Interviewer: The target is an archaeal thioredoxin-like fold domain-containing protein.

Target sequence: MKTSSVRLKLKIFHGENCPNCPPAISLGKELAARGFYIEFICVDEVDGMAEAAFHMIQSTPSIIVVNHNDEEILSWRGKVPSMDEILPLLEALKNGRD

Starting antibody Fv, each chain numbered sequentially: VH: EVQLVESGGGLVQPKGSLKLSCAASGFTFSLFNMNWVRQAPGKGLEWVARILSKSRNYVTYYADSVKDRFTISRDDSQSMLYLQMNNLKTEDTAMYYCVRADFLYWGQGTSVTVSS VL: DIQMTQSPASLSASVGETVTITCRASGNINNRLAWFQQKQGKSPQLLVYNAKSLADGVPSRFSGSGSGTQYSLKINSLQPEDFGSYYCQHSYSNVYTFGGGTKLEIK

Designer: All structures and binding effects here are computed and would need confirming by experiment.

Interviewer: The first mutant has phenylalanine in place of heavy-chain Arg56, which salt-bridges target Glu72, and valine in place of light-chain Ala55, which grazes target Ser5. Is it predicted to outperform the start?

Designer: No, it underperforms, with no reliable pose. Phenylalanine cannot form that salt bridge, though either substitution could be responsible.

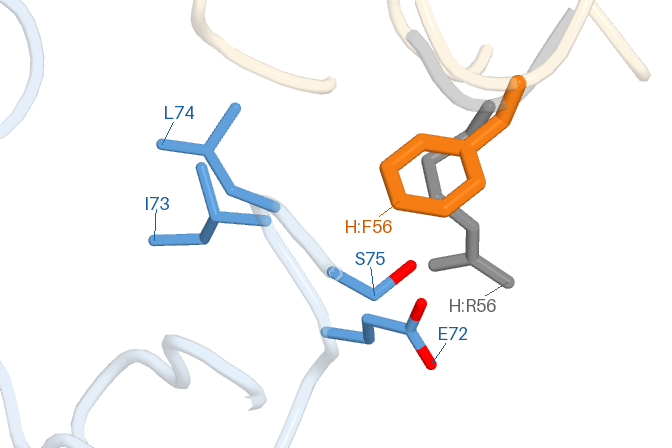
Phenylalanine replacing heavy-chain Arg56 near target Glu72, with old side chains gray, new ones orange and target residues blue. Dashes in these pictures mark polar contacts in a single prediction; the description keeps to bonds found in a majority of the models.

Interviewer: Heavy-chain Arg100 hydrogen-bonds to the backbone of target Gly96, and light-chain Asn50 brushes target His68. Do tyrosine and threonine in their respective places improve predicted binding?

Designer: No, they make it worse, and the placement is uncertain. Tyrosine may be unable to reproduce arginine's bond.

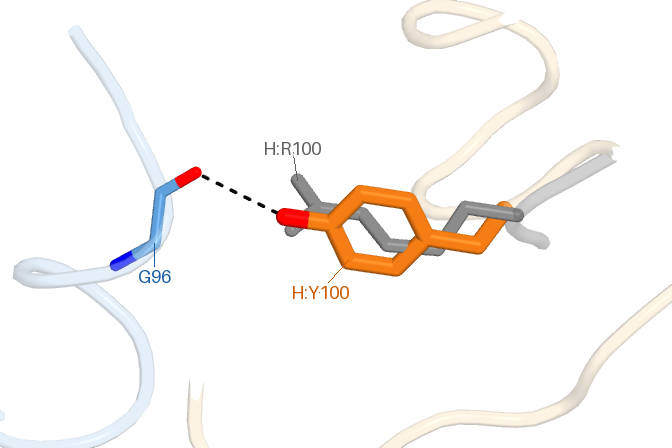
Tyrosine replacing heavy-chain Arg100 near target Gly96.

Interviewer: Light-chain Arg32 salt-bridges target Glu51 and Asp70, rests on Phe54 and lies near Lys11. With glutamate in its place, does predicted binding go down?

Designer: Yes, and no clear pose emerges. The two target acids probably repel glutamate, outweighing any attraction to Lys11.

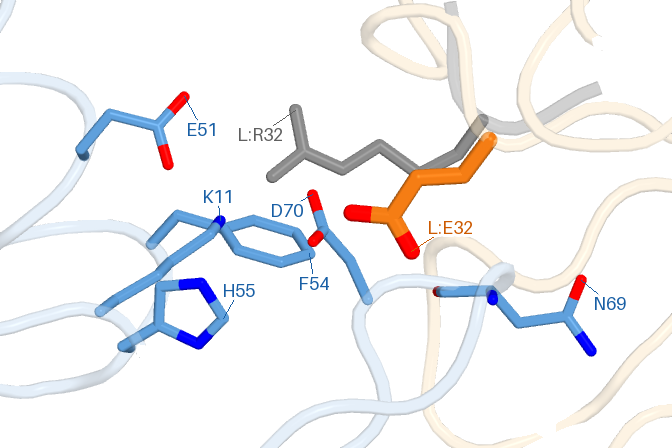
Glutamate replacing light-chain Arg32, overlaid on the earlier pose, near target Lys11, Glu51 and Asp70.

Interviewer: Next is alanine in place of heavy-chain Arg100, the partner of target Gly96, with phenylalanine in place of light-chain Tyr49, which lies against target Val6 and His68. Is that predicted to beat the start?

Designer: No, it falls behind, without a dependable pose. Both mutants lacking Arg100 suggest it helps here, but neither isolates it.

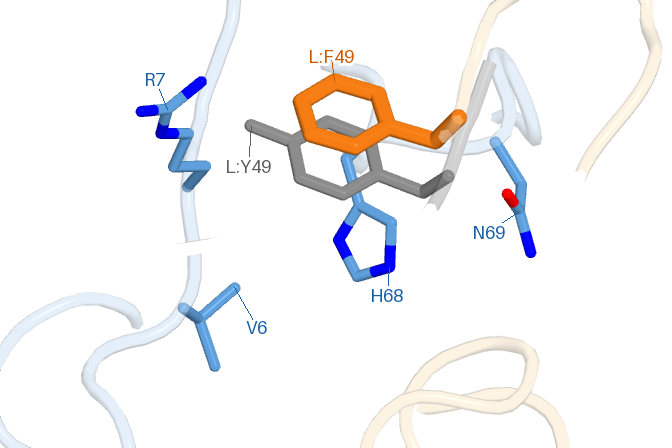
Phenylalanine replacing light-chain Tyr49 near target Val6 and His68.

Interviewer: What about serine in place of light-chain Arg32, with its salt bridges, and glycine in place of light-chain Asp56, which hydrogen-bonds to target Ser5? Is a tighter hold expected?

Designer: No, a weaker one, and the docking is unclear. These small residues probably give up both polar anchors.

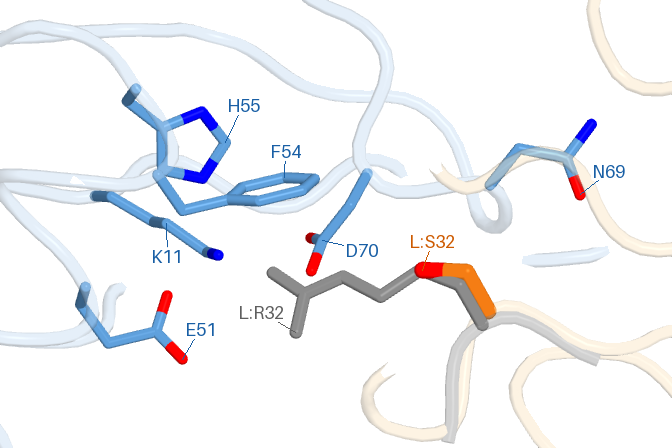
Serine replacing light-chain Arg32, overlaid on the earlier pose, near target Glu51 and Asp70.

Interviewer: Heavy-chain Ala101 makes a backbone hydrogen bond to target Asn69, which light-chain Ser91 also touches. With methionine and isoleucine respectively, does predicted binding drop?

Designer: No, it rises, making this the best design so far. Met101 packs against target Glu71 and Ile73, plausibly repaying its lost bond with buried surface. Ile91 only skims Asn69, and light-chain Tyr92 leaves target Phe54.

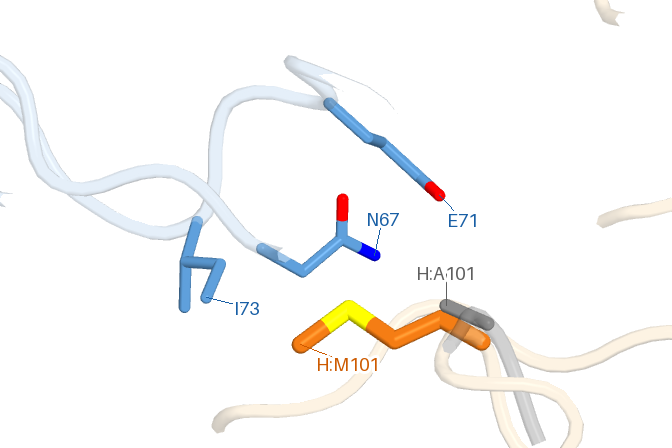
Methionine replacing heavy-chain Ala101 near target Glu71 and Ile73.

Interviewer: Building on that, does phenylalanine in place of heavy-chain Leu31, which contacts target Leu93, outperform it in the predictions?

Designer: No, it does far worse, with no trustworthy pose. The rigid ring may fit poorly against that helix.

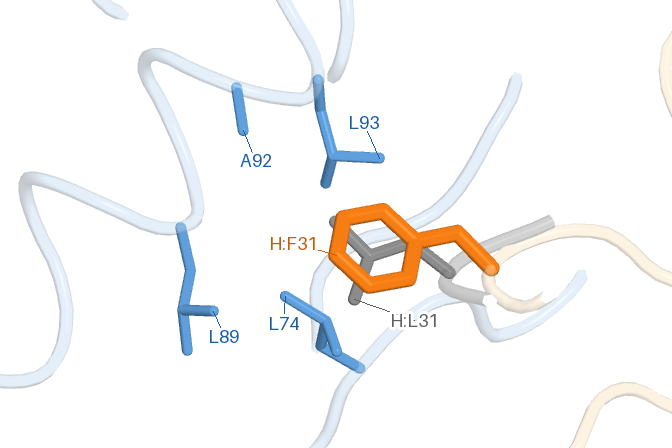
Phenylalanine replacing heavy-chain Leu31 near target Leu89 and Leu93.

Interviewer: Heavy-chain Asp102 has a backbone hydrogen bond to target His68, and light-chain Gln89 grazes target Asn69. Do glycine and threonine, respectively, help predicted binding?

Designer: No, it is much worse, and the pose is unresolved. Glycine retains the backbone but may loosen the loop.

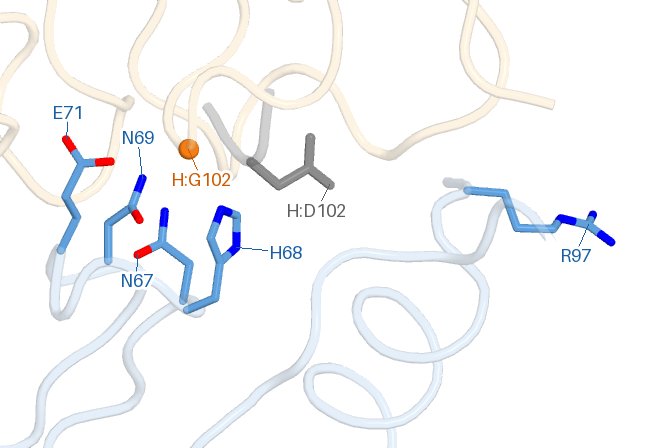
Glycine replacing heavy-chain Asp102 near target His68 and Asn69.

Interviewer: Heavy-chain Ser53 and Phe103 lightly touch target Ile73 and Asn69. Does predicted binding fall with histidine in place of Ser53 and tyrosine in place of Phe103?

Designer: Yes, sharply, leaving no credible pose. Such faint contacts don't explain why.

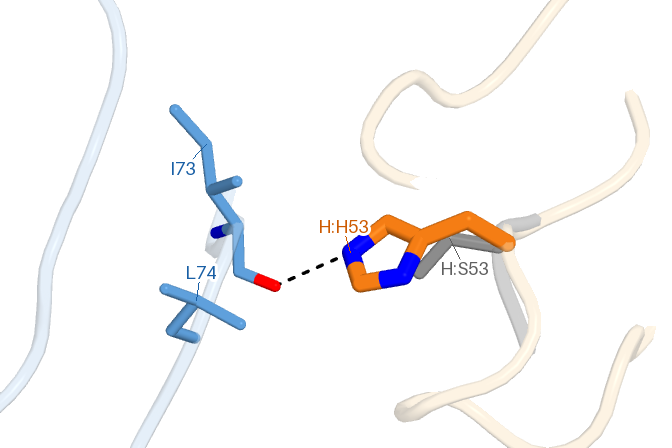
Histidine replacing heavy-chain Ser53 near target Ile73 and Leu74.

Interviewer: Take glutamate in place of heavy-chain Phe103, beside target Asn69, and glutamine in place of light-chain Asp56, bonded to target Ser5. Is this predicted to surpass the best design so far?

Designer: No, it trails badly and finds no settled position. Swapping a ring for a charge could disturb the loop, or glutamine could misalign the Ser5 bonds.

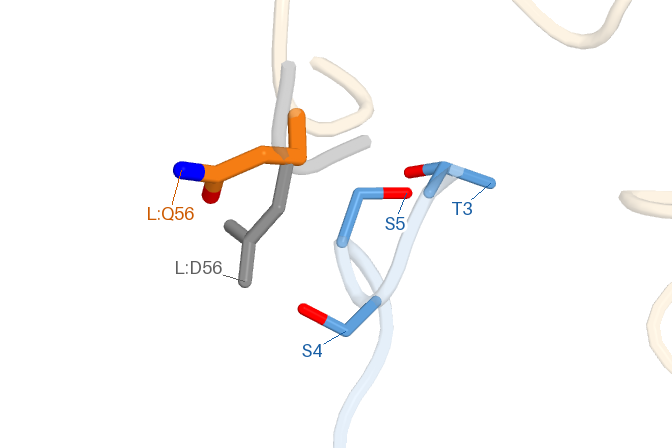
Glutamine replacing light-chain Asp56 near target Ser4 and Ser5.

Interviewer: Heavy-chain Ser55 hydrogen-bonds to the backbone of target Ile73, and Arg56 pairs with target Glu72. Do phenylalanine and tyrosine, respectively, strengthen predicted binding?

Designer: No, they weaken it greatly, and the pose is doubtful. Adjacent rings may crowd this strand while sacrificing the salt bridge.

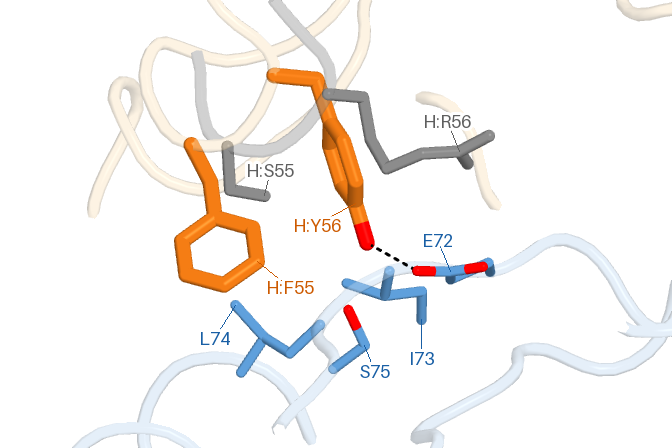
Phenylalanine and tyrosine replacing heavy-chain Ser55 and Arg56 near target Glu72 and Ile73.

Interviewer: With leucine in place of heavy-chain Phe32, which rests on target Leu93, does predicted binding decline?

Designer: No, it climbs a long way, and we carry this forward. Leu32 reaches both target Ile73 and Leu93, so a smaller, branched side chain seems to nest better between strand and helix. Light-chain Asn50 gains a hydrogen bond to target His68, while heavy-chain Asn33 loses one to target Glu71.

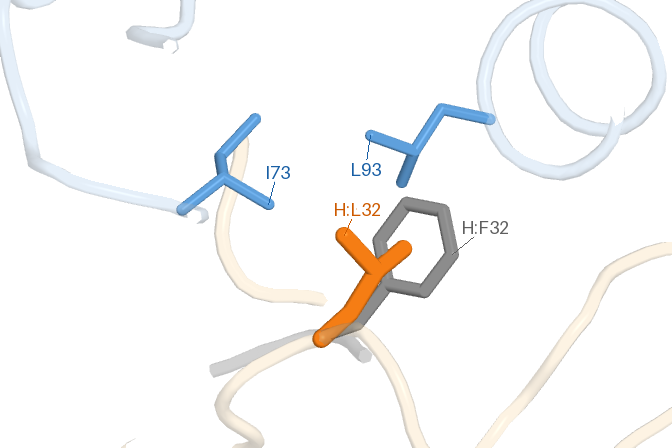
Leucine replacing heavy-chain Phe32 near target Ile73 and Leu93.

Interviewer: Heavy-chain Phe27 now touches target Gly96, and light-chain Asp56 touches target Ser4. Are threonine and alanine in their respective places predicted to do better?

Designer: No, far worse, with no convincing pose. Both remove contact surface, and Phe27 may also support its own loop.

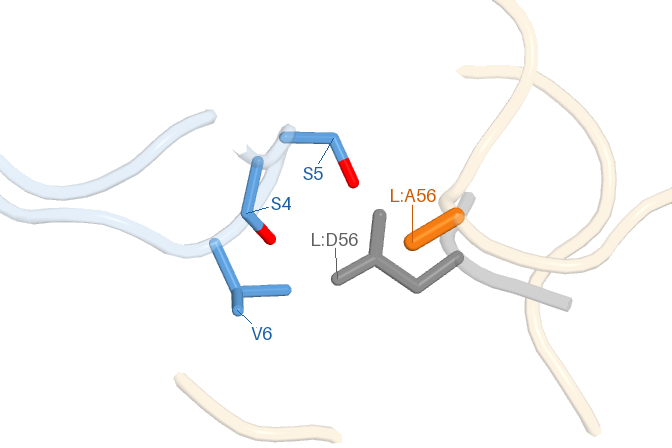
Alanine replacing light-chain Asp56, overlaid on the earlier pose, near target Ser4 and Ser5.

Interviewer: Next come arginine in place of heavy-chain Ser53, which skims target Ile73, and threonine in place of heavy-chain Ser55, bonded to that residue's backbone. Does predicted binding improve?

Designer: No, it worsens greatly, and the placement is unreliable. Both mutants enlarging Ser53 fare badly, hinting at limited room, though each has a second substitution.

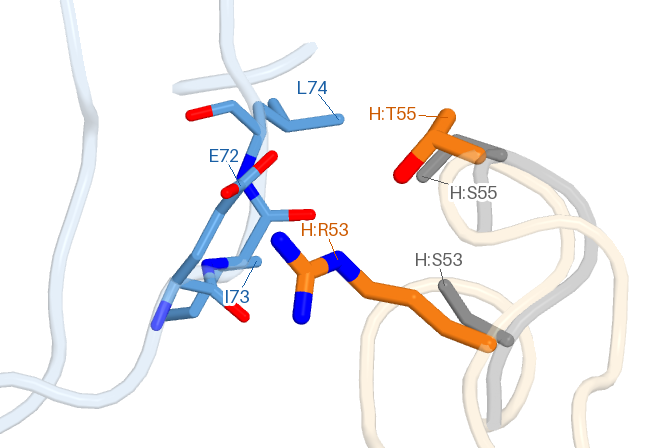
Arginine and threonine replacing heavy-chain Ser53 and Ser55, overlaid on the earlier pose, near target Ile73.

Interviewer: Heavy-chain Thr28 grazes target Ala92, and heavy-chain Leu104 now only brushes target Val6 and His68. With alanine and glutamate respectively, does predicted binding go down?

Designer: No, it goes up, and both stay. The pose shifts: Ala28 settles on Ala92, while Glu104 salt-bridges target Arg7 and makes a backbone bond to Lys2. An acid plausibly suits this basic stretch. Heavy-chain Arg100 and Asp102 lose their bonds to target Gly96 and His68, while heavy-chain Phe27 gains one to Gly96.

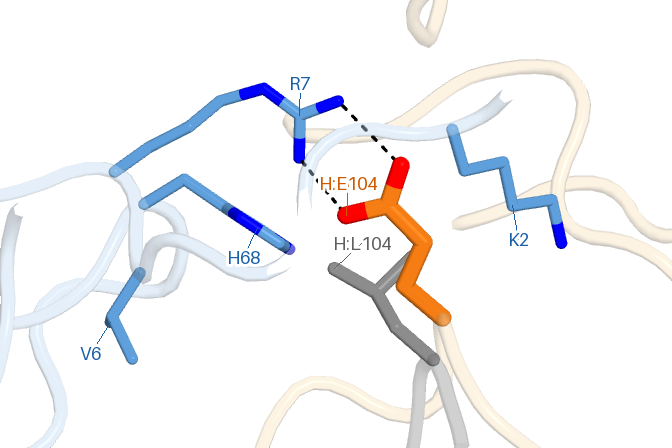
Glutamate replacing heavy-chain Leu104 near target Lys2 and Arg7.

Interviewer: Heavy-chain Ser55 and light-chain Asn50 hydrogen-bond to the backbone at target Ile73 and His68. Do proline and glutamine, respectively, outperform that design in the predictions?

Designer: They do, giving the best design so far. Pro55 trades its hydrogen bond for packing on target Leu74, so serine's hydroxyl appears dispensable. The longer Gln50 bonds to the backbone of both His68 and Asn69. Either could drive the gain, which comes despite heavy-chain Glu104 losing its bond to target Lys2.

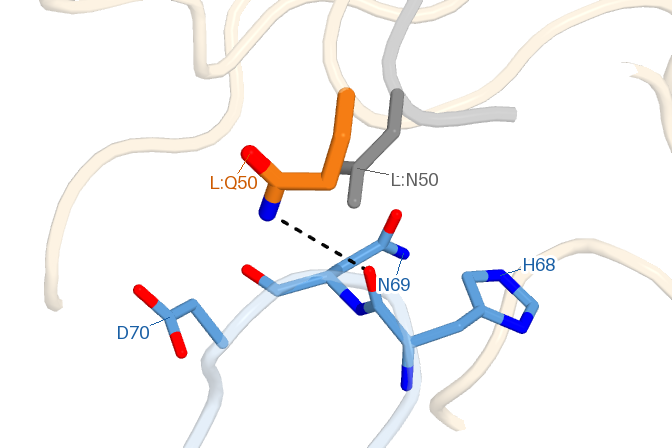
Glutamine replacing light-chain Asn50 near target His68 and Asn69.

Interviewer: Heavy-chain Ala28 contacts target Ala92 and Asp98, and heavy-chain Arg56 still pairs with target Glu72. Do threonine and phenylalanine, respectively, tighten predicted binding?

Designer: No, they weaken it. Thr28 hydrogen-bonds to Ala92's backbone, and Phe56 lies on Glu72 and Ile73. These probably don't repay the missing salt bridge, which fits all the mutants replacing Arg56.

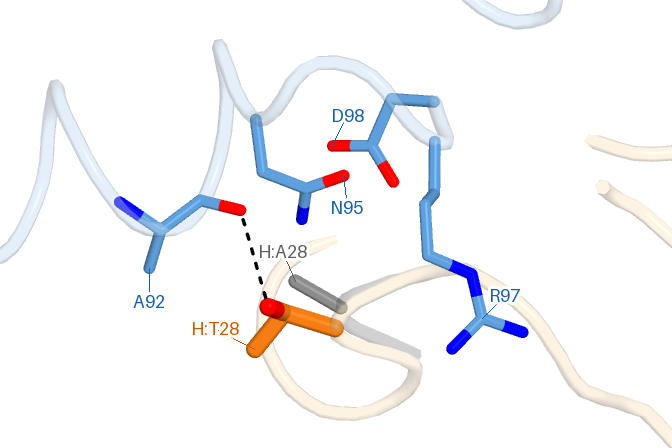
Threonine replacing heavy-chain Ala28 near target Ala92 and Asp98.

Interviewer: Heavy-chain Arg50 salt-bridges target Glu71, while light-chain Asn31 has no steady target contact. With glutamate in place of Arg50 and lysine in place of Asn31, does predicted binding fall?

Designer: No, it rises, so both are kept. Glu50 sits near the like-charged Glu71, and Lys31 makes no lasting contact. Heavy-chain Asp102 gains a backbone bond to target Asn69, but the contacts don't really explain the improvement.

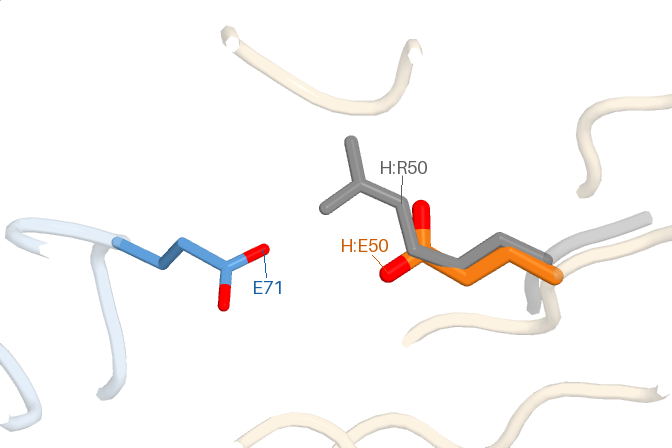
Glutamate replacing heavy-chain Arg50 near target Glu71.

Interviewer: Which design is best overall?

Designer: That last mutant, predicted to bind far better than the start, with a confidently modelled interface. It carries heavy-chain Ala28, Leu32, Glu50, Pro55, Met101 and Glu104, and light-chain Lys31, Gln50 and Ile91.

Final sequence: VH: EVQLVESGGGLVQPKGSLKLSCAASGFAFSLLNMNWVRQAPGKGLEWVAEILSKPRNYVTYYADSVKDRFTISRDDSQSMLYLQMNNLKTEDTAMYYCVRMDFEYWGQGTSVTVSS VL: DIQMTQSPASLSASVGETVTITCRASGNINKRLAWFQQKQGKSPQLLVYQAKSLADGVPSRFSGSGSGTQYSLKINSLQPEDFGSYYCQHIYSNVYTFGGGTKLEIK

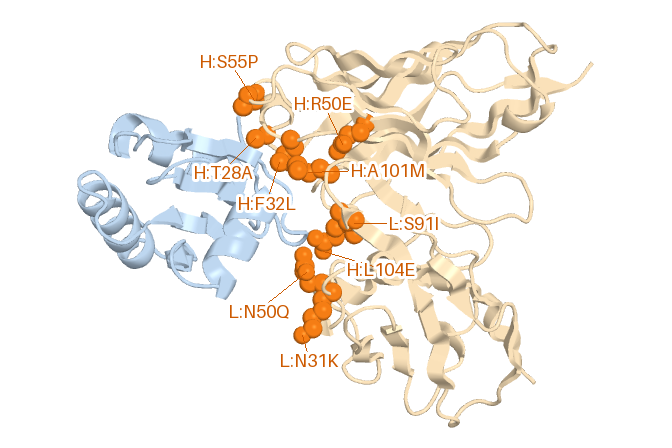
The final complex, with the target pale blue, the binder pale orange and side chains differing from the start as orange spheres.

Interviewer: What does this target want from a binder?

Designer: The predictions favor flexible, nonaromatic hydrophobic side chains against target Ile73, Leu89 and Leu93: leucines at heavy-chain 31 and 32, and probably methionine at 101. Around them, they favor arginine at heavy-chain 56 and light-chain 32, facing target Glu72 and Asp70, and acids at heavy-chain 104 and light-chain 56, facing target Arg7. Heavy-chain Asp102 and light-chain Gln50 supply hydrogen bonds to the target's His68–Asn69 loop.

They disfavor phenylalanine at heavy-chain 31 or 32 and an acid at light-chain 32. Less certainly, since those substitutions came in pairs, they disfavor bulk at heavy-chain 53, aromatics at heavy-chain 56 and glycine at heavy-chain 102.